The binder, an antibody Fv, covered a surface of a bacterial carrier domain-containing protein where acidic loops met helices bearing exposed hydrophobic side chains. All structures and binding outcomes described here were computed, and none was tested by experiment.

Target sequence: MNNIETKCVQLFSKIMGVPAKSIGDHSSPDTIEEWDSLLHVELIANLEKTFSIQISPEEGIELEDFKSIVSIVENKLH

Starting Fv, heavy chain (HC) and light chain (LC): VH: QVQLVQSGAEVKKPGASVKVSCKASGYTFTDFYIHWVRQAPGQGLEWIGEFIPRRSGANYNEKFKSKATMTVDTSTNTAYMELSSLRSEDTAVYYCASIGRRRIYRDSGYWGQGTLVTVSS VL: DIQMTQSPSSLSASVGDRVTITCSASSSVRILYWYQQKPGKAPKLLIYDTSNLASGVPSRFSGSGSGTDYTFTISSLQPEDIATYYCQQQRILFATFGQGTKVEIK

Folding the sequences together gives this model.
């Protein structure tokens, strides 16, 4: 697990209040009941802060699984 | 028996505000999201936003962020939506709906009877 | 933004007919609901999670689909089924209704 993915897991676990080991590529609002709209907005804001990146509203709408969260951070830092 | 009872019809002038109430009973208030939906005369349904009582916060449709303010009073199990700077195109029936936040509650969707808000000079 | 397009916008059918309504999304959706709304009444939930009947809903109602294409069916239309039917998608940040399909009896 690379440094970016590790930070994403830690941030997601902290914000959603779920164990880090329970988070996988297909984790989504369908598999994580804690994942609601308000925590999603908080997650986006914390990704932007942690990685010094900007995620547009249009981009944030598309981030509905953990794999896509890691992918957008990687793309923004590339 | 789950019930959502909304406040009565309102007639307002352009520029005024209105606050619609939605009193919930028959279930654990924090187990459900409260959605607000409007329907202009002869038109379809339009989603305004949702309130998450457990988080004490709202998520708004972008179209309504400067128009609507959603709050709740958990001591009375009552949701509120205030509409500001009313215009004639805000004339609609406004519904509250209680929809389960957890997967096991999704089969349970309850709607208030609607509140007609008429905006006319 | 996810646009939801229902087809047809209206239909007229006889008692006993099979009625099919489609709902097409501009991109993939996660949760799809179907509602029935009779004149002057609040919407009533019929189908949740694409294909599951809500409590107390008759078995003549059904739903199916995935991705961007969804279907709602009344297997044998009854007089009390005169209503407007709406699909609704829900994603984490927003929900969108289809424009509605008005169902009438010939």
């Amino acid at each position: 697990m690379n440094n970016i993915e590790t930070k994403c897991v830690q941030l997601f676990s902290k914000i959603m209040g779920v164990p880090a080991k329970s988070i996988g590529d297909h984790s989504s609002p369908d598999t994580i009941e804690e994942w609601d709209s308000l925590l999603h907005v908080e997650l986006i804001a914390n990704l932007e802060k942690t990685f010094s990146i900007q995620i547009s509203p249009e981009e944030g709408i598309e981030l509905e699984d953990f794999k896509s969260i890691v992918s957008i951070v990687e793309n923004k830092l590339h | 028996q789950v019930q959502l009872v909304q406040s009565g019809a309102e007639v307002k002038k352009p520029g005024a505000s209105v606050k619609v109430s939605c009193k919930a009973s028959g279930y654990t208030f924090t187990d459900f999201y409260i959605h607000w939906v409007r329907q202009a005369p002869g038109q379809g349904l339009e989603w305004i936003g949702e309130f998450i009582p457990r988080r004490s916060g709202a998520n708004y449709n972008e179209k309504f962020k400067s128009k609507a303010t959603m709050t709740v009073d958990t001591s009375t199990n009552t949701a509120y939506m205030e509409l500001s700077s009313l215009r004639s195109e805000d004339t609609a029936v406004y519904y509250c709906a209680s929809i389960g936040r957890r997967r096991i509650y999704r089969d349970s969707g309850y709607w208030g009877q609607g509140t007609l808000v008429t905006v006319s000079s | 933004d996810i646009q939801m397009t229902q087809s047809p916008s209206s239909l007229s059918a006889s008692v006993g007919d099979r009625v099919t309504i489609t709902c097409s999304a501009s991109s993939s959706v996660r949760i799809l609901y179907w509602y029935q709304q009779k004149p002057g009444k609040a919407p009533k939930l019929l189908i949740y999670d694409t294909s599951n009947l809500a409590s107390g809903v008759p078995s003549r109602f059904s739903g199916s689909g995935s991705g961007t294409d969804y279907t709602f069916t009344i297997s044998s239309l009854q007089p009390e089924d005169i209503a407007t039917y709406y699909c609704q998608q829900q994603r984490i940040l927003f929900a969108t209704f289809g424009q509605g399909t008005k169902v009438e009896i010939k």

Residues were numbered sequentially along each chain, not by an antibody convention, and those without an HC or LC label belong to the target. In the starting model, the HC faced the stretch from Asp30 to Leu39, while the LC reached Pro29, Asp30, Trp35 to Ser37, His40, Ile61, Glu62 and Glu64. Each mutant was compared with the parent sequence, meaning the best design up to that point.

The binder was modified through LC p.Ile31Thr, and its predicted affinity held steady. LC Ile31, in CDR-L1, had only grazed Asp30, and threonine made no lasting contact, suggesting that the position contributed little. The parent sequence was retained.

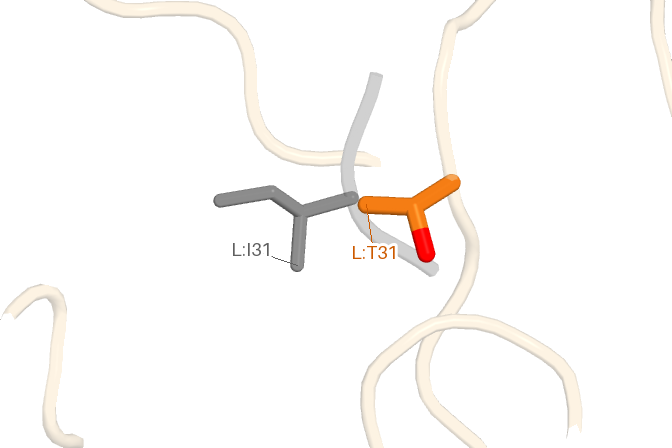
LC p.Ile31Thr, with the old binder overlaid on the new pose and no target residue near enough to draw; close-ups show old side chains in gray, new ones in orange and target residues in blue. In every panel, a dashed line is a polar contact in that particular model; only those that persist from model to model count as bonds in the text.

HC p.Tyr33Arg + p.Glu50Leu yielded a far looser predicted binder and was discarded. HC Tyr33 (CDR-H1) had brushed Asp36, and HC Glu50 (CDR-H2) had hydrogen-bonded to Ser37. Leucine cannot form that side-chain bond, but the mutant could not be placed reliably, and the two effects could not be separated.

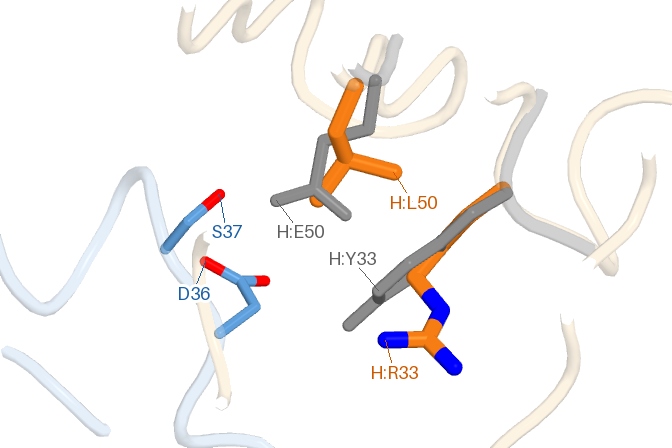
HC p.Tyr33Arg + p.Glu50Leu overlaid on the earlier pose, with Asp36 and Ser37.

When LC p.Ile92Met was modeled, it appeared to impair binding and was rejected. LC Ile92, in CDR-L3, had lain against Pro29, Trp35, Asp36, Ser37, His40 and Glu64, with a backbone hydrogen bond to Glu64. Methionine kept all but the Ser37 contact, while LC Arg91 lost its hydrogen bond to the Ile61 backbone. A longer, unbranched side chain may have fitted this site less snugly.

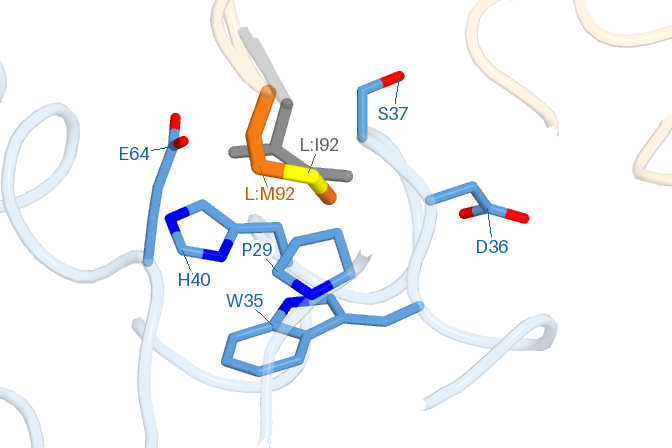
LC p.Ile92Met with Pro29, Trp35, Asp36, Ser37, His40 and Glu64.

With HC p.Arg103His, predicted affinity stayed level, and the parent sequence stood. Histidine preserved the hydrogen bond from this CDR-H3 position to the Asp30 backbone, though not the packing. Salt bridges from HC Arg102 to Glu33 and LC Arg30 to Asp30 also disappeared, apparently at little cost.

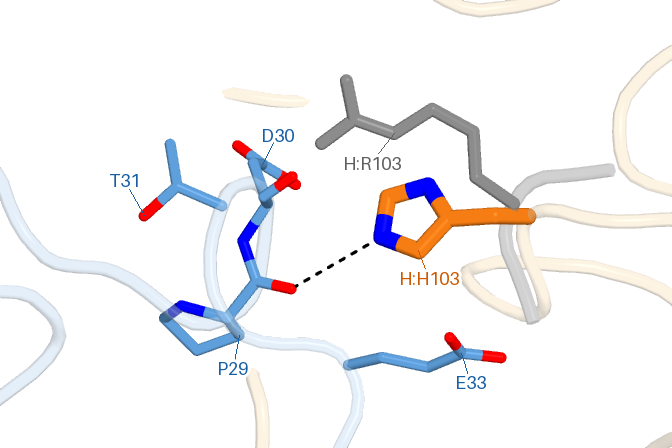
HC p.Arg103His with Pro29, Asp30, Thr31 and Glu33.

HC p.Tyr33Leu gave a predicted binder equivalent to the parent sequence and was not kept. The marginal Asp36 contact vanished, implying that the aromatic ring was dispensable. The earlier failure of the double mutant therefore probably reflected the introduced arginine, the replacement of HC Glu50, or both.

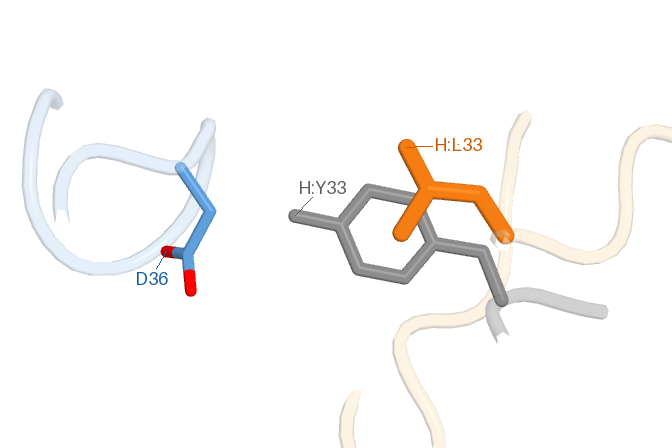
HC p.Tyr33Leu with Asp36.

Modeling of HC p.Gly57Phe + p.Arg103Phe indicated enhanced binding, and this mutant became the parent sequence. In CDR-H2, HC Gly57 had scarcely reached Leu38, whereas phenylalanine covered Ser37 and Leu38, the latter no longer contacted by HC Ile52. HC Phe103 gave up the hydrogen bond to Asp30 but lay along Asp30, Thr31, Ile32 and Glu33, and HC Arg102 switched its salt bridge from Glu33 to Asp30. Both rings plausibly buried more surface, although neither was tested alone.

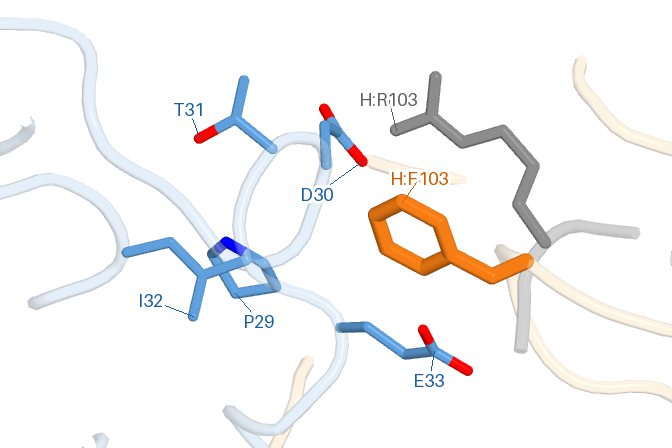
HC p.Arg103Phe with Pro29 and Asp30 to Glu33.

Through LC p.Ile92Pro + p.Leu93Gly, predicted affinity fell sharply, and the pair was dropped. No dependable pose remained. The mutations replaced the broadly engaged LC Ile92 and removed the LC Leu93 side chain from Ser37, His40 and Ile61. Proline also lacks a backbone NH and, next to a flexible glycine, may have distorted CDR-L3.

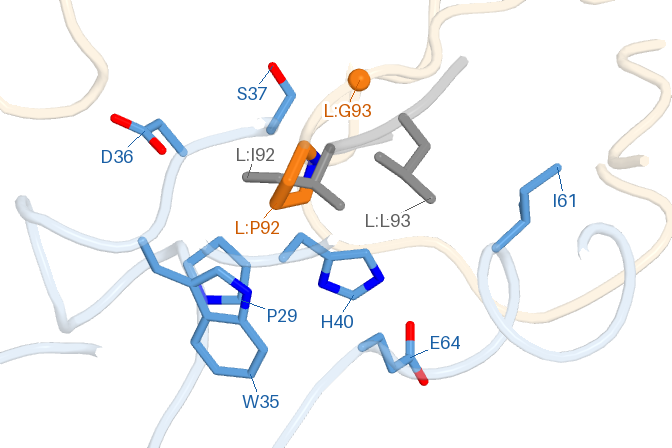
LC p.Ile92Pro + p.Leu93Gly with Pro29, Trp35 to Ser37, His40, Ile61 and Glu64.

LC p.Arg30Lys + p.Leu93Ser produced a looser predicted binder and was set aside. LC Arg30, in CDR-L1, had formed salt bridges with Asp30 and Glu64 and a hydrogen bond to the Glu64 backbone; lysine paired only with Asp65. Small, polar LC Ser93 merely skimmed Ser37, Ile61 and Glu64, giving up the packing of leucine. Either loss could have accounted for the decline.

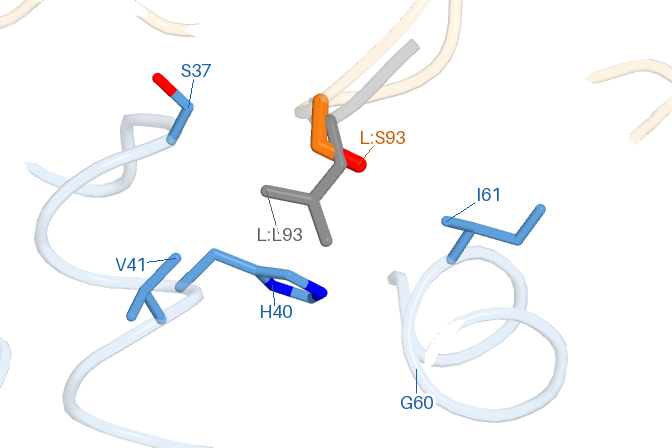
LC p.Leu93Ser with Ser37, His40, Val41, Gly60 and Ile61.

In the model, LC p.Phe94Leu appeared to strengthen binding, and it entered the parent sequence. Both side chains at this CDR-L3 position rested on Ile61, so the contacts did not explain the gain. A smaller aliphatic group may simply have fitted better against the isoleucine.

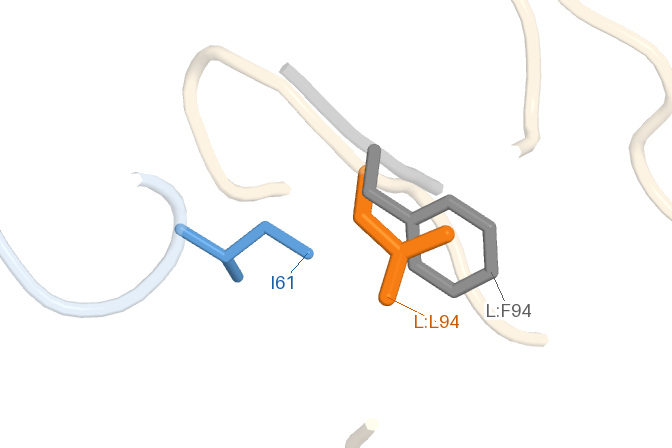
LC p.Phe94Leu with Ile61.

After LC p.Leu94Ile, predicted affinity was essentially unchanged, and leucine was retained. Isoleucine also sat against Ile61, consistent with either aliphatic shape being acceptable. A new hydrogen bond from LC Ser27 to Glu62 and a salt bridge from LC Arg91 to Glu64 brought no evident benefit.

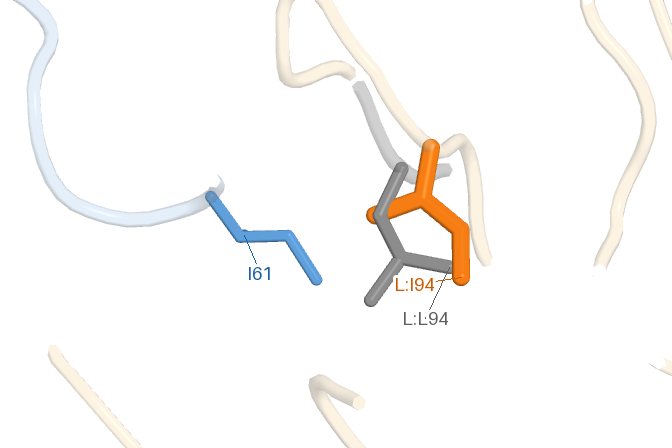
LC p.Leu94Ile with Ile61.

LC p.Leu93Tyr resulted in a much weaker predicted binder and was rejected. Leucine had contacted Ser37, His40 and Ile61, whereas tyrosine lay against His40 and Val41. Its neighbors also disengaged, LC Ile92 from Ser37 and LC Leu94 from Ile61, suggesting that the ring was too bulky for the space between the helices. New polar contacts to Glu33 and Glu62 did not compensate.

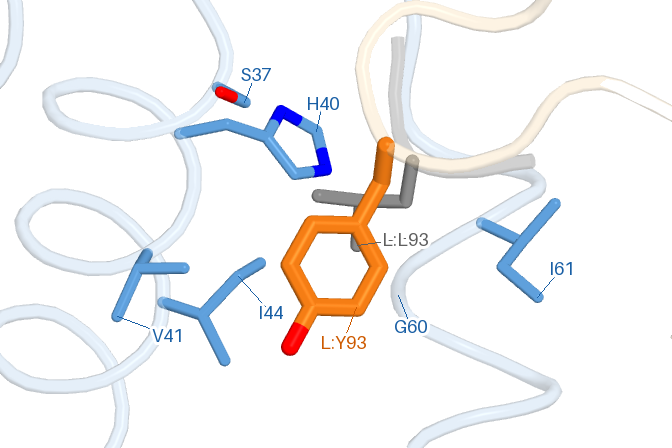
LC p.Leu93Tyr with Ser37, His40, Val41, Ile44, Gly60 and Ile61.

Modeled together, HC p.Arg55Asn + LC p.Arg91Leu appeared to impair binding severely and were not adopted. HC Arg55, in CDR-H2, had formed salt bridges with Glu34 and Asp36, hydrogen-bonded to the Glu34 backbone and leaned on Asp36, Leu38 and Leu39. Asparagine only brushed Leu38, Val41 and Glu42. LC Arg91, in CDR-L3, had paired with Glu62 and lain against Ile61 and Glu64, while leucine held no contact. Removing two positive charges from this acidic interface probably outweighed the new Asp36 contacts of HC Tyr33 and HC Arg101.

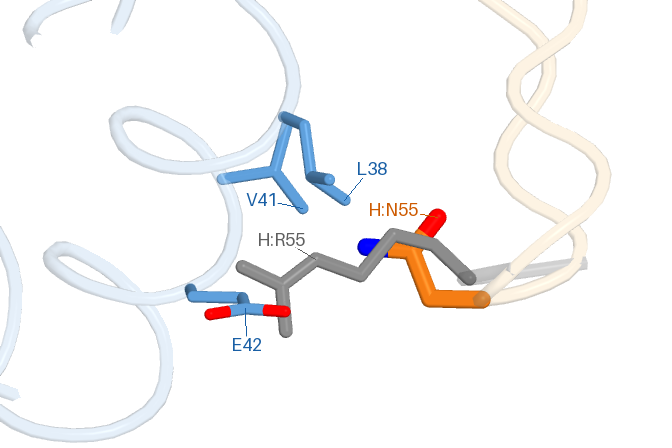
HC p.Arg55Asn, with the old binder overlaid on the new pose, beside Leu38, Val41 and Glu42.

With LC p.Arg30Lys + p.Arg91Asn, predicted affinity fell, and the parent sequence stood. Lysine again failed to reproduce the salt bridges to Asp30 and Glu64, perhaps because it lacks the reach and multiple hydrogen-bond donors of arginine. LC Asn91 bonded to the Ile61 backbone but could not replace the Glu62 salt bridge, and LC Ile92 lost its packing on Ser37 and Glu64. The share of each mutation remained unresolved.

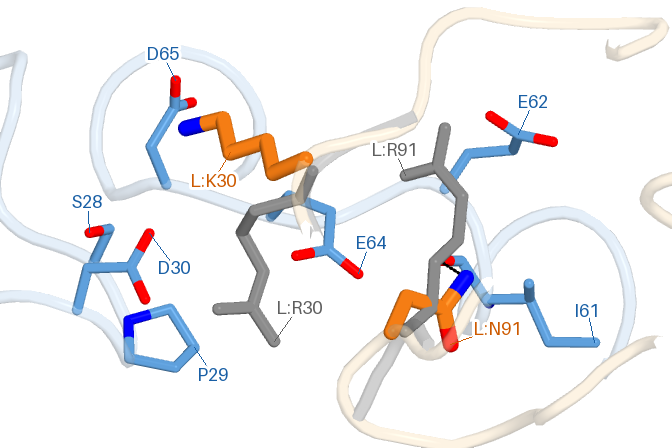
LC p.Arg30Lys + p.Arg91Asn with Pro29, Asp30, Ile61, Glu62, Glu64 and Asp65.

HC p.Arg55Tyr made for a far looser predicted binder and was discarded. Tyrosine kept only the Leu38 contact and lost every interaction with Glu34 and Asp36. HC Arg102 also lost its Asp30 salt bridge, and HC Phe103 left Ile32. This single mutation isolated the importance of HC Arg55, which probably lay in combining a positive tip for the carboxylates with an aliphatic stem for the leucines.

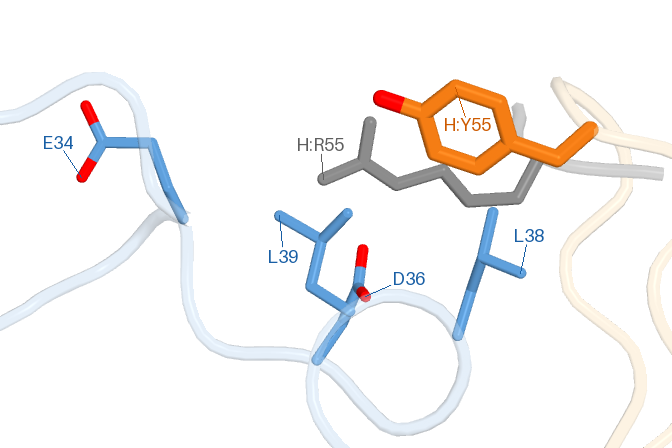
HC p.Arg55Tyr with Glu34, Asp36, Leu38 and Leu39.

When HC p.Ile52Val + LC p.Ile92Val was modeled, binding appeared unaffected, and the pair was not carried forward. In CDR-H2, HC Val52 only grazed Asp36 and Ser37, where isoleucine had rested on Asp36. LC Val92 preserved every contact of isoleucine, including the one to Ser37 that methionine had lost, suggesting that a compact, beta-branched side chain suited this site.

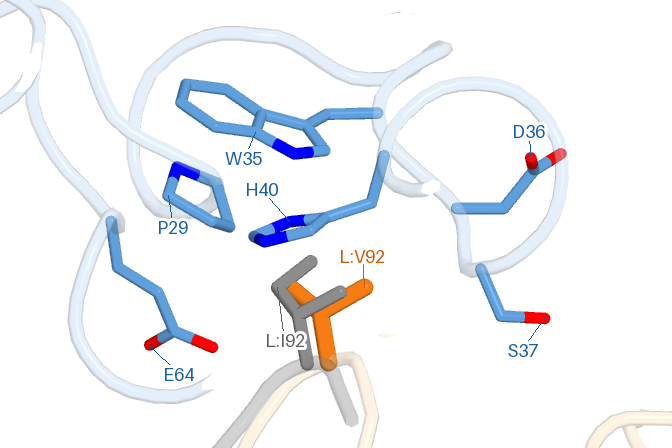
LC p.Ile92Val with Pro29, Trp35, Asp36, Ser37, His40 and Glu64.

Through LC p.Gln90Arg + p.Ile92Val, predicted affinity rose, and this mutant became the parent sequence. LC Val92 again matched the contacts of isoleucine, and neither glutamine nor arginine at LC position 90 engaged the target steadily. The contacts thus left the gain unexplained. Arginine may have supported CDR-L3 or added long-range attraction to the acidic surface, but it was not tested alone.

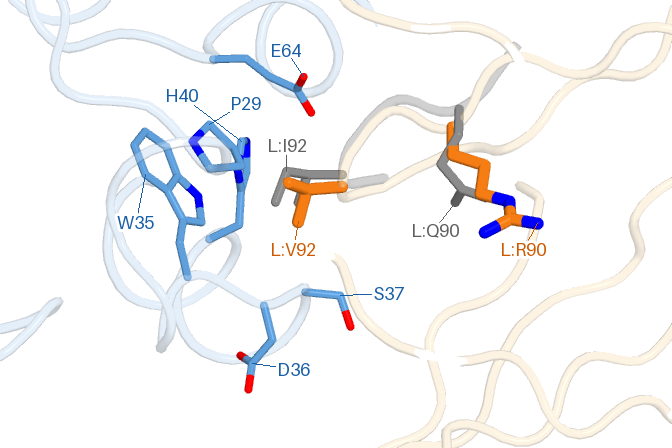
LC p.Gln90Arg + p.Ile92Val with Pro29, Trp35, Asp36, Ser37, His40 and Glu64.

HC p.Asn59His + LC p.Arg91Tyr yielded a much looser predicted binder and was rejected. HC Asn59, in CDR-H2, had contacted Ser37, and LC Arg91 had spanned Ile61, Glu62 and Glu64. The mutant had no trustworthy pose. Loss of the Glu62 salt bridge was a plausible cause, although crowding of Ser37 by histidine could not be excluded.

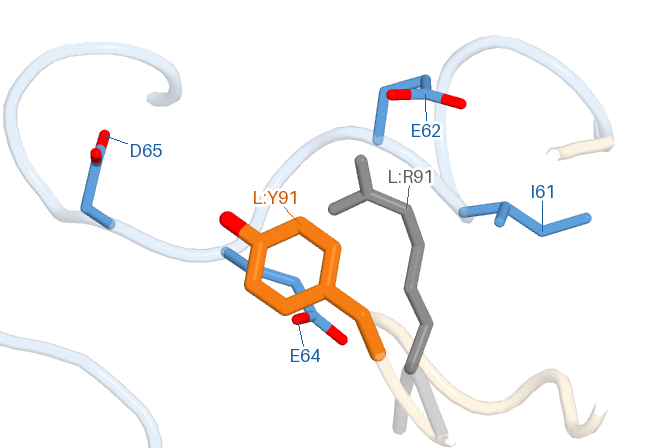
LC p.Arg91Tyr overlaid on the earlier pose, with Ile61, Glu62, Glu64 and Asp65.

The best design overall carried HC p.Gly57Phe + p.Arg103Phe and LC p.Gln90Arg + p.Ile92Val + p.Phe94Leu. It had a confidently modeled interface and was predicted to bind far better than the starting Fv.

Final sequence: VH: QVQLVQSGAEVKKPGASVKVSCKASGYTFTDFYIHWVRQAPGQGLEWIGEFIPRRSFANYNEKFKSKATMTVDTSTNTAYMELSSLRSEDTAVYYCASIGRRFIYRDSGYWGQGTLVTVSS VL: DIQMTQSPSSLSASVGDRVTITCSASSSVRILYWYQQKPGKAPKLLIYDTSNLASGVPSRFSGSGSGTDYTFTISSLQPEDIATYYCQQRRVLLATFGQGTKVEIK

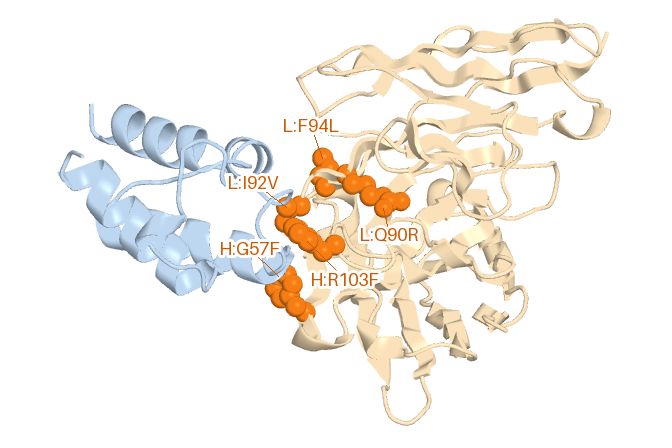
The final complex, with the target in pale blue, the binder in pale orange and side chains that differ from the start as orange spheres.

Taken together, the predictions favored arginines facing the acidic residues: HC Arg55 at Glu34 and Asp36, LC Arg30 at Asp30 and Glu64, and LC Arg91 at Glu62, although the two LC arginines were replaced only in double mutants. Between them, the models favored an aliphatic CDR-L3, with valine or isoleucine at LC 92 beside Trp35, leucine at LC 93 against His40 and Ile61, and leucine or isoleucine at LC 94. Phenylalanines at HC 57 and HC 103 were favored as a pair, covering Leu38 and the Asp30 to Glu33 loop, and the best design kept the hydrogen bond from HC Glu50 to Ser37. The predictions argued against replacing the three arginines, even with lysine at LC 30, against methionine at LC 92 or tyrosine at LC 93, and against combinations that put proline, glycine or serine at the center of CDR-L3.